# Mutations in a minibinder against a RidA family protein

The target was a RidA family protein from Bacteroidota.

Target sequence: MEISQIKITPDAYEPFHLAQGHRVGDLLFISGQTAIRDDGKLIGIGDFDAQAQKAFENLDKVLKAGGSSLKNVVKVTIMLRDMGNFNKIVKLRSKYFTAPYPADTIFEVSTLFSPDALIEIEAVAVADEVADWKK

Starting minibinder: GLTSEEVYKILDELLPMLKEMIEERYGSIDNMSEDDMKKVVREILPKFKEKFKGDKHADQHIFQFGMMFFGMFPPESQEKATQFVQVMPAVYNQ

Structure prediction before any mutation:
Amino acid sequence: MEISQIKITPDAYEPFHLAQGHRVGDLLFISGQTAIRDDGKLIGIGDFDAQAQKAFENLDKVLKAGGSSLKNVVKVTIMLRDMGNFNKIVKLRSKYFTAPYPADTIFEVSTLFSPDALIEIEAVAVADEVADWKK
Amino acid sequence: GLTSEEVYKILDELLPMLKEMIEERYGSIDNMSEDDMKKVVREILPKFKEKFKGDKHADQHIFQFGMMFFGMFPPESQEKATQFVQVMPAVYNQ
Repeated sequence: MEISQIKITPDAYEPFHLAQGHRVGDLLFISGQTAIRDDGKLIGIGDFDAQAQKAFENLDKVLKAGGSSLKNVVKVTIMLRDMGNFNKIVKLRSKYFTAPYPADTIFEVSTLFSPDALIEIEAVAVADEVADWKK
Repeated sequence: GLTSEEVYKILDELLPMLKEMIEERYGSIDNMSEDDMKKVVREILPKFKEKFKGDKHADQHIFQFGMMFFGMFPPESQEKATQFVQVMPAVYNQ
């Protein structure tokens, strides 16, 4: 079974001894993504919508680097600072995913890597070249 | 504690100061040994700790500081920037 690290450049996670993700055969395991730019700076301070959009964009970037995409995500974990944003998450799921939707765990946390990070999204996906479950 | 605006003002002040210290003393981060990095970190982290004294999120701000520091360098210097960021926790916890 082939295991390879998903590589992006620059990789702001590398100095902290974690990978952006790994591909294990046809599965991708993607580290939680937040609203950071390539230069490591968190954006959208106090702005949930801006941070959610950036976090999903970062997730898609890592998925594509591993040979997958948002359409082939099968499991997500969504961490929020404030569950009051749950209705926004329901809308974001319909925006970035399609039926059948990923299996999902969502919960509230007291903090993320920065106290100003509002959302983090972790995913497991299947590689595009073998996935054929979406219509 | 500090507001988010105050935190990022402090980070935006300290990062250029650190980069200037490196450039003035060594010319480039690429010229630094690990021991050189430890020396510079020992000088800057007390300033960091004083600026964030009493802030319950001070330890988290060091991670944001490290990510932003790494991001200041071009790809050819990223190995050295990574080494520099990895020295910070060892010195910070002393």

All structures and changes in binding reported here were predicted by computation, not measured.

## Arg66, Arg67, Ile82 and Ala85

With arginine in place of both Gly66 and Met67, isoleucine in place of Thr82 and alanine in place of Val85, predicted affinity was compromised relative to the starting design. The candidate could not be placed reliably and was dropped. Met67, in the binder's third helix, had rested against the target's Phe16, Ile36, Gly40 and Phe113, a largely nonpolar patch that probably accommodates a charge poorly.

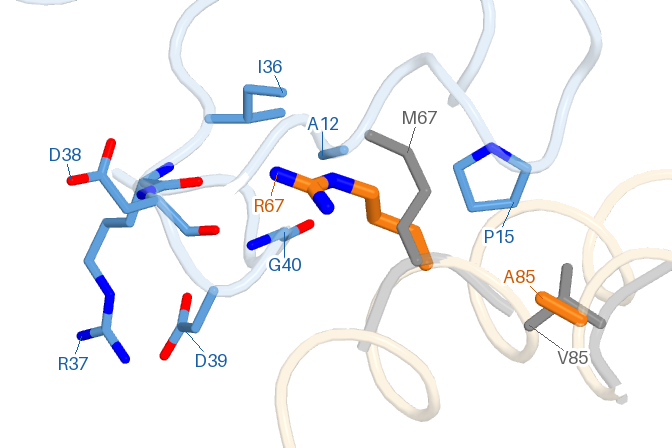
Arginine in place of Met67 and alanine in place of Val85, laid onto the earlier pose near target Pro15, Ile36 and Gly40, with old side chains gray, new ones orange and target residues blue. Only one of the repeated predictions is pictured each time, with dashes for its possible hydrogen bonds; the text counts only contacts that most of the models share.

## Leu63, Tyr70, Tyr73 and Leu78

Given leucine in place of Phe63, tyrosine in place of both Phe70 and Phe73, and leucine in place of Gln78, the binder was predicted to engage the target better. Tyr70 kept the old ring's contacts with target Ala12 and Pro15 and added a hydrogen bond to the backbone of Asp11, which phenylalanine, lacking a hydroxyl, could not make. In the fourth helix, Leu78 settled against target Pro10, which glutamine had only grazed. Leu63 still met target Phe16, and position 73 remained without a lasting contact. Either new interaction may have helped, and this candidate became the running best.

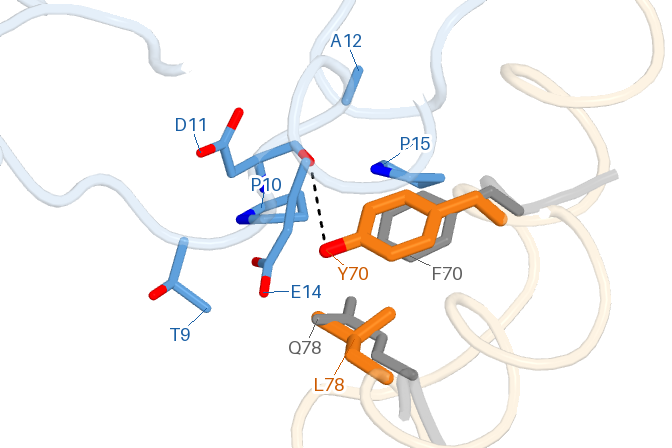
Tyrosine in place of Phe70 and leucine in place of Gln78, beside target Pro10, Asp11, Ala12 and Pro15.

## Arg64 and Asp70

For the candidate with arginine in place of Gln64 and aspartate in place of Tyr70, expected binding was far weaker than the running best's. No dependable complex emerged. Gln64 had hydrogen-bonded to the backbone of target Gly40, a geometry the longer arginine might not reproduce. Aspartate removed the ring lying against target Ala12 and Pro15 and may also have been repelled by Asp11.

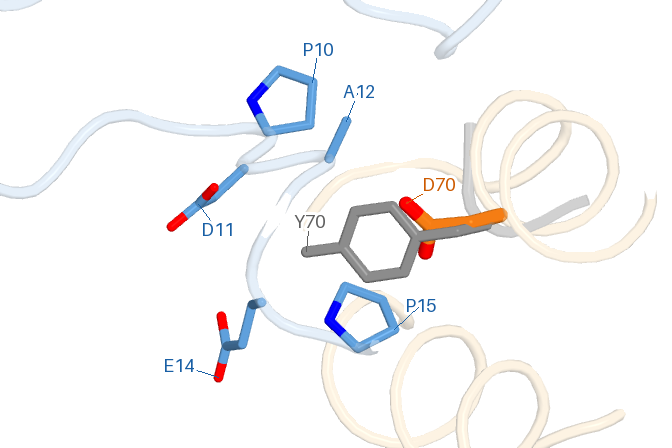
Aspartate in place of Tyr70, laid onto the earlier pose near target Asp11, Ala12 and Pro15.

## Met63, Phe67, Ile78 and Ser82

Methionine in place of Leu63, phenylalanine in place of Met67, isoleucine in place of Leu78 and serine in place of Thr82 together worsened predicted binding sharply, leaving the binder's position uncertain. Although chemically mild, all four mutations altered residues that touched the target. A rigid ring may have fitted poorly where Met67 had lain among target Tyr13, Phe16, Ile36 and Phe113.

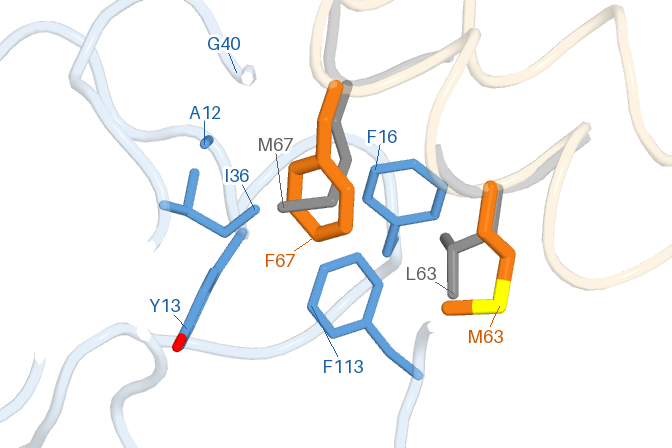
Phenylalanine in place of Met67 and methionine in place of Leu63, near target Tyr13, Phe16, Ile36 and Phe113.

## Phe70, Phe78, Leu85 and Trp92

With phenylalanine in place of both Tyr70 and Leu78, leucine in place of Val85 and tryptophan in place of Tyr92, computed affinity was severely compromised. The model found no convincing arrangement. Phe70 could not hydrogen-bond to target Asp11, but the starting design had bound in the model with that same residue. Crowding by the larger side chains at 78 and 85, against target Pro10, Pro15 and Phe16, may therefore have contributed.

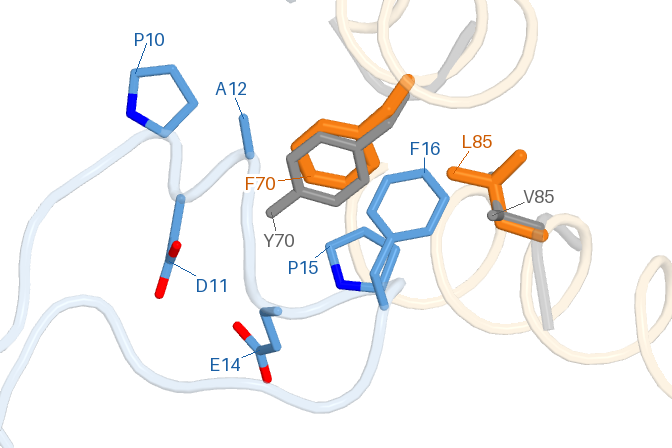
Phenylalanine in place of Tyr70 and leucine in place of Val85, near target Asp11, Pro15 and Phe16.

## Glu70 and Phe86

When the binder took glutamate in place of Tyr70 and phenylalanine in place of Gln86, its predicted engagement was greatly impaired, with no trustworthy binding geometry. Position 70 again exchanged a ring for an acid near target Asp11. Gln86 had hydrogen-bonded to target His17 and the backbone of Pro15, bonds that a phenyl ring cannot supply.

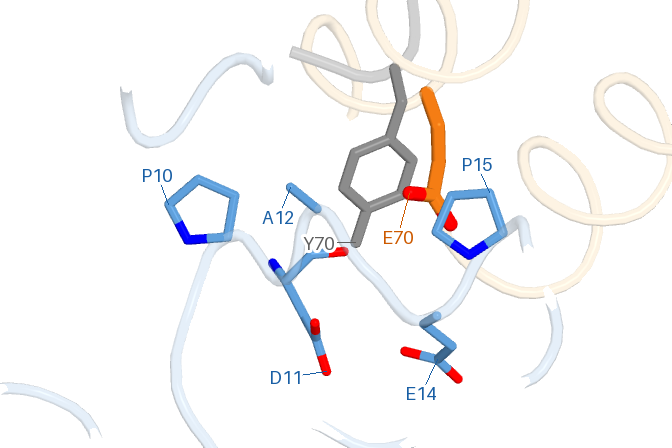
Glutamate in place of Tyr70, near target Asp11, Ala12 and Pro15.

## Gly64 and Leu71

For glycine in place of Gln64 and leucine in place of Gly71, binding was expected to fall far below the running best's. The complex was not modelled with confidence. Glycine removed the amide that had reached target Gly40 and could have loosened the third helix. Gly71 had just brushed target Asp39, where there may have been little room for leucine.

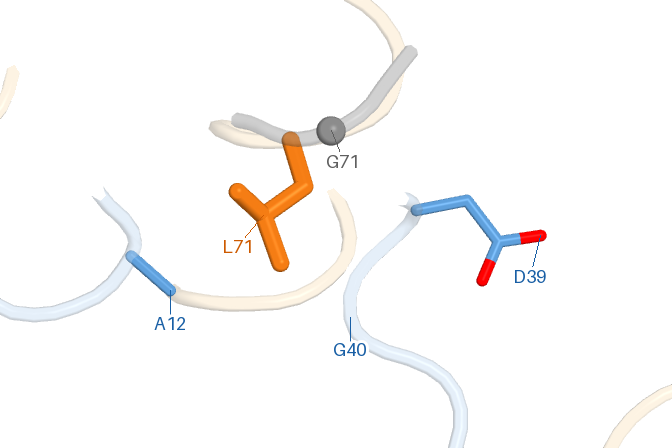
Leucine in place of Gly71, near target Ala12, Asp39 and Gly40.

## Ser60 and Lys61

Serine in place of Gln60, combined with lysine in place of His61, made predicted binding much worse and left the orientation unresolved. Gln60 had hydrogen-bonded to target Thr111 and the backbone of Leu112 while lying against Phe113 and Pro115. Serine was probably too short to do the same, and lysine offered no ring to replace the histidine against target Pro115.

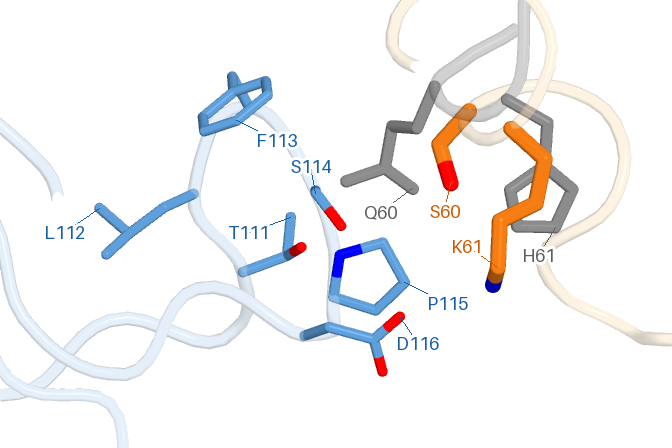
Serine in place of Gln60 and lysine in place of His61, beside the target loop from Thr111 to Asp116.

## Met60, His68, Trp82 and Met92

With methionine in place of both Gln60 and Tyr92, histidine in place of Met68 and tryptophan in place of Thr82, modelled affinity dropped steeply. No reliable pose was obtained. Met60 had roughly the reach of glutamine but lacked the amide that had bonded to target Thr111 and Leu112. Tryptophan may also have been too bulky where Thr82 had met target Pro15.

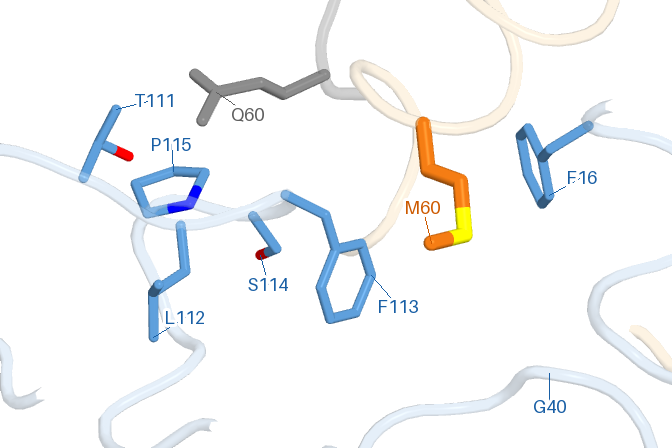
Methionine in place of Gln60, near target Thr111, Leu112, Phe113 and Pro115.

## Asn4 and Val70

Once the binder carried asparagine in place of Ser4 and valine in place of Tyr70, its engagement was predicted to be badly impaired, and its placement became doubtful. Ser4, in the first helix, had hydrogen-bonded to target Asp116. Valine, though nonpolar, had neither the broad face nor the hydroxyl that Tyr70 had presented to target Asp11, Ala12 and Pro15. Either loss could have mattered.

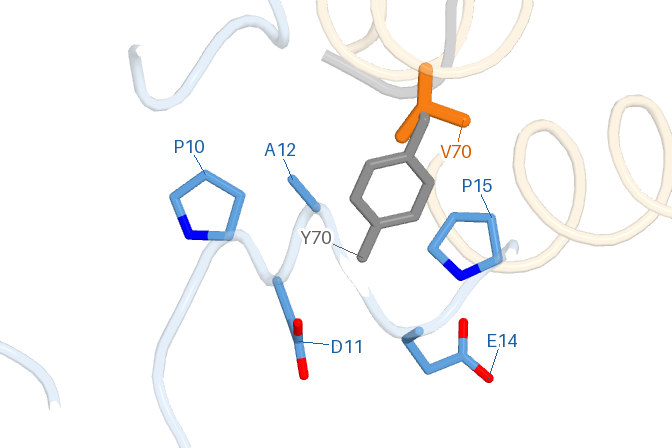
Valine in place of Tyr70, near target Asp11, Ala12 and Pro15.

## Tyr61 and Glu68

For the candidate with tyrosine in place of His61 and glutamate in place of Met68, expected binding was stronger than the running best's. Tyr61 kept a ring against target Pro115. Glu68 lay along target Lys41, as methionine had, and added a salt bridge to it. Elsewhere, binder Tyr8 gained a hydrogen bond to target Asp116, while binder Gln64 left the Gly40 backbone to contact Phe113 and hydrogen-bond to Ser114. The gain could not be assigned to one change, and both mutations were carried forward.

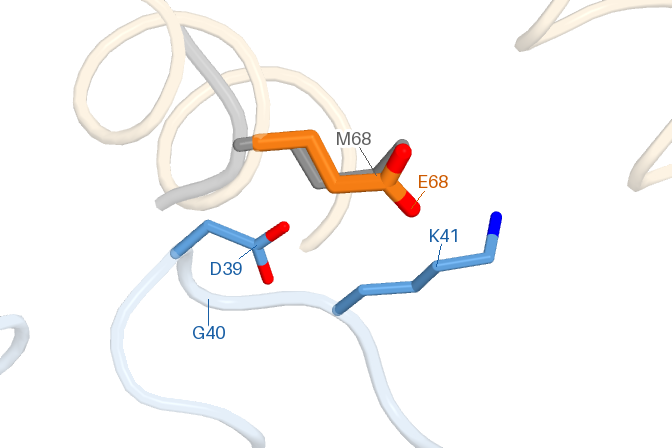
Glutamate in place of Met68, beside target Asp39, Gly40 and Lys41.

## Gln17, Leu67 and Met89

Glutamine in place of Met17, leucine in place of Met67 and methionine in place of Pro89 together improved predicted binding. Leu67 retained methionine's contacts with target Ala12, Phe16, Gly40 and Phe113, and position 17 stayed out of steady contact. Met89 reached target Phe16, which proline had not consistently touched. Fuller burial of that ring, or removal of a proline from the fourth helix, may have helped. This candidate became the running best.

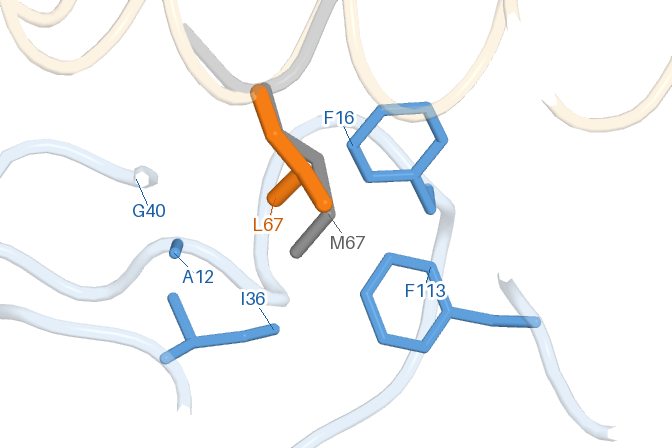
Leucine in place of Met67, among target Ala12, Phe16, Ile36, Gly40 and Phe113.

## Val8 and Asp68

With valine in place of Tyr8 and aspartate in place of Glu68, predicted affinity was compromised. Val8 only skimmed target Ile45 and lost tyrosine's contact and hydrogen bond with Asp116. The shorter Asp68 kept the salt bridge to target Lys41 but no longer packed along it. Binder Gln64 also returned from target Phe113 and Ser114 to the Gly40 backbone. Charge pairing evidently did not offset these changes, and neither mutation was kept.

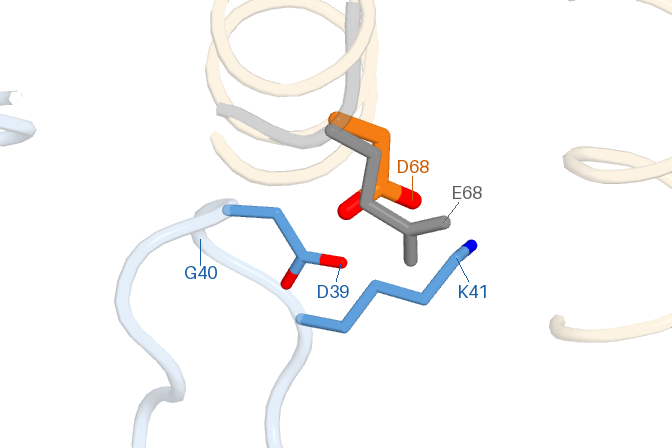
Aspartate in place of Glu68, beside target Asp39, Gly40 and Lys41.

## Ser60 and Lys71

When given serine in place of Gln60 and lysine in place of Gly71, the binder was predicted to engage far less well. It adopted no well-supported position. Serine again shortened the side chain that had bonded to target Thr111 and Leu112. Lysine might have paired with target Asp38 or Asp39, both grazed by Gly71, but any such attraction did not rescue the candidate.

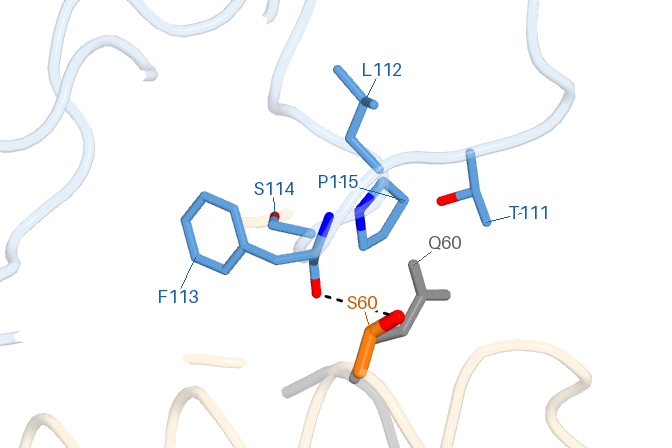
Serine in place of Gln60, beside the target loop from Thr111 to Pro115.

## Ile71 and Arg82

For isoleucine in place of Gly71 and arginine in place of Thr82, expected binding was much weaker than the running best's, and the predicted complex was unreliable. Like leucine and lysine before it, isoleucine added bulk where the third helix approached target Asp39. Arginine put a long, charged side chain where compact threonine had met target Pro15. Crowding at either site was plausible.

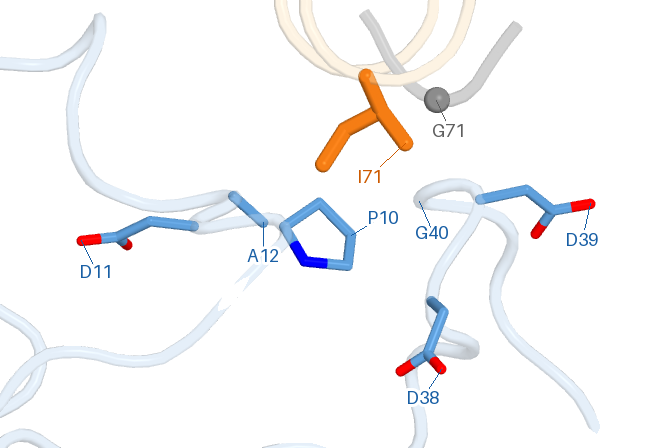
Isoleucine in place of Gly71, near target Ala12, Asp38, Asp39 and Gly40.

## Arg68, Ile78 and Glu85

Arginine in place of Glu68, isoleucine in place of Leu78 and glutamate in place of Val85 greatly worsened computed binding. No credible docked arrangement remained. Arg68 would have faced a like charge on target Lys41, and Glu85 would have brought an acid against the nonpolar Pro15 and Phe16. Isoleucine also changed the shape presented to target Pro10.

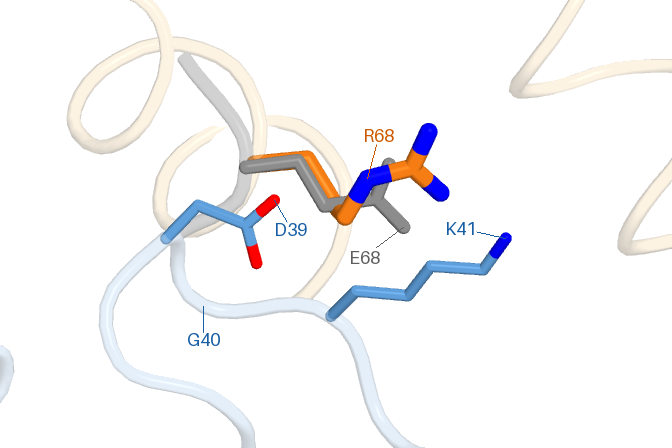
Arginine in place of Glu68, near target Asp39, Gly40 and Lys41.

## Asp16 and Leu68

With aspartate in place of Pro16 and leucine in place of Glu68, predicted affinity improved, and both mutations were kept. Position 16 of the binder had no steady target contact before or after. Leu68 lay against target Lys41 without a salt bridge. Binder Asp12 also lost its salt bridge to Lys41, and binder Tyr8 stopped packing against target Asp116. The contacts thus did not explain the gain. Leucine may have suited the lysine's hydrocarbon stem, or losing a proline may have steadied the first helix.

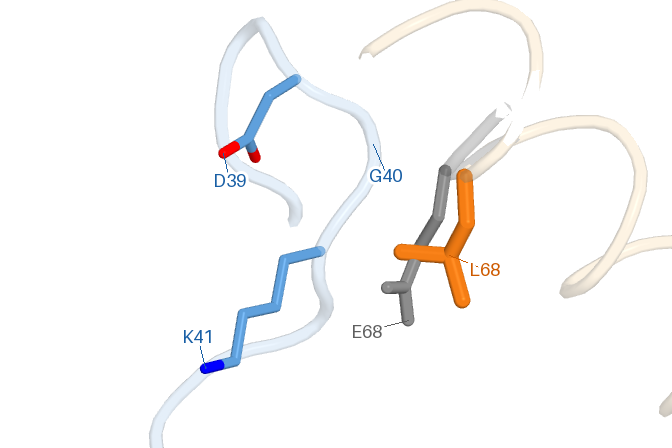
Leucine in place of Glu68, beside target Asp39, Gly40 and Lys41.

## The final design and what the predictions favored

The candidate with Asp16 and Leu68 was the overall best. Its interface was modelled with confidence, and it was predicted to bind far better than the starting design.

Final sequence: GLTSEEVYKILDELLDQLKEMIEERYGSIDNMSEDDMKKVVREILPKFKEKFKGDKHADQYILQFGLLFYGMYPPESLEKATQFVQVMMAVYNQ

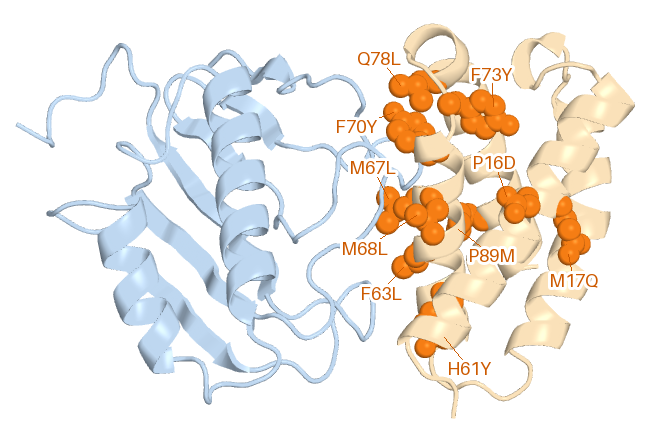
The final complex, with the target pale blue, the binder pale orange and side chains that differ from the start as orange spheres.

Because mutations were always tested in groups, preferences at single positions remained inferences. The predictions favored a binder whose third and fourth helices covered the target's loops with moderately sized nonpolar side chains: Leu63, Leu67, Val85 and Met89 around target Phe16, Leu78 on Pro10, and Leu68 along Lys41, where a salt bridge was dispensable. Rings were favored at binder positions 61 and 70, against target Pro115 and Pro15 respectively, with Tyr70 also bonding to the Asp11 backbone.

Polar side chains of suitable reach completed the interface. Binder Gln60 bonded to target Thr111 and Leu112, Gln64 to Ser114, Gln86 to His17, and Ser4 and Tyr8 to Asp116, while compact Thr82 sat against Glu14 and Pro15.

The predictions disfavored candidates that replaced those glutamines or Thr82, removed the ring at 70, added a side chain at Gly71, placed a positive charge opposite target Lys41, or put charged or bulkier residues at binder positions 67 and 85.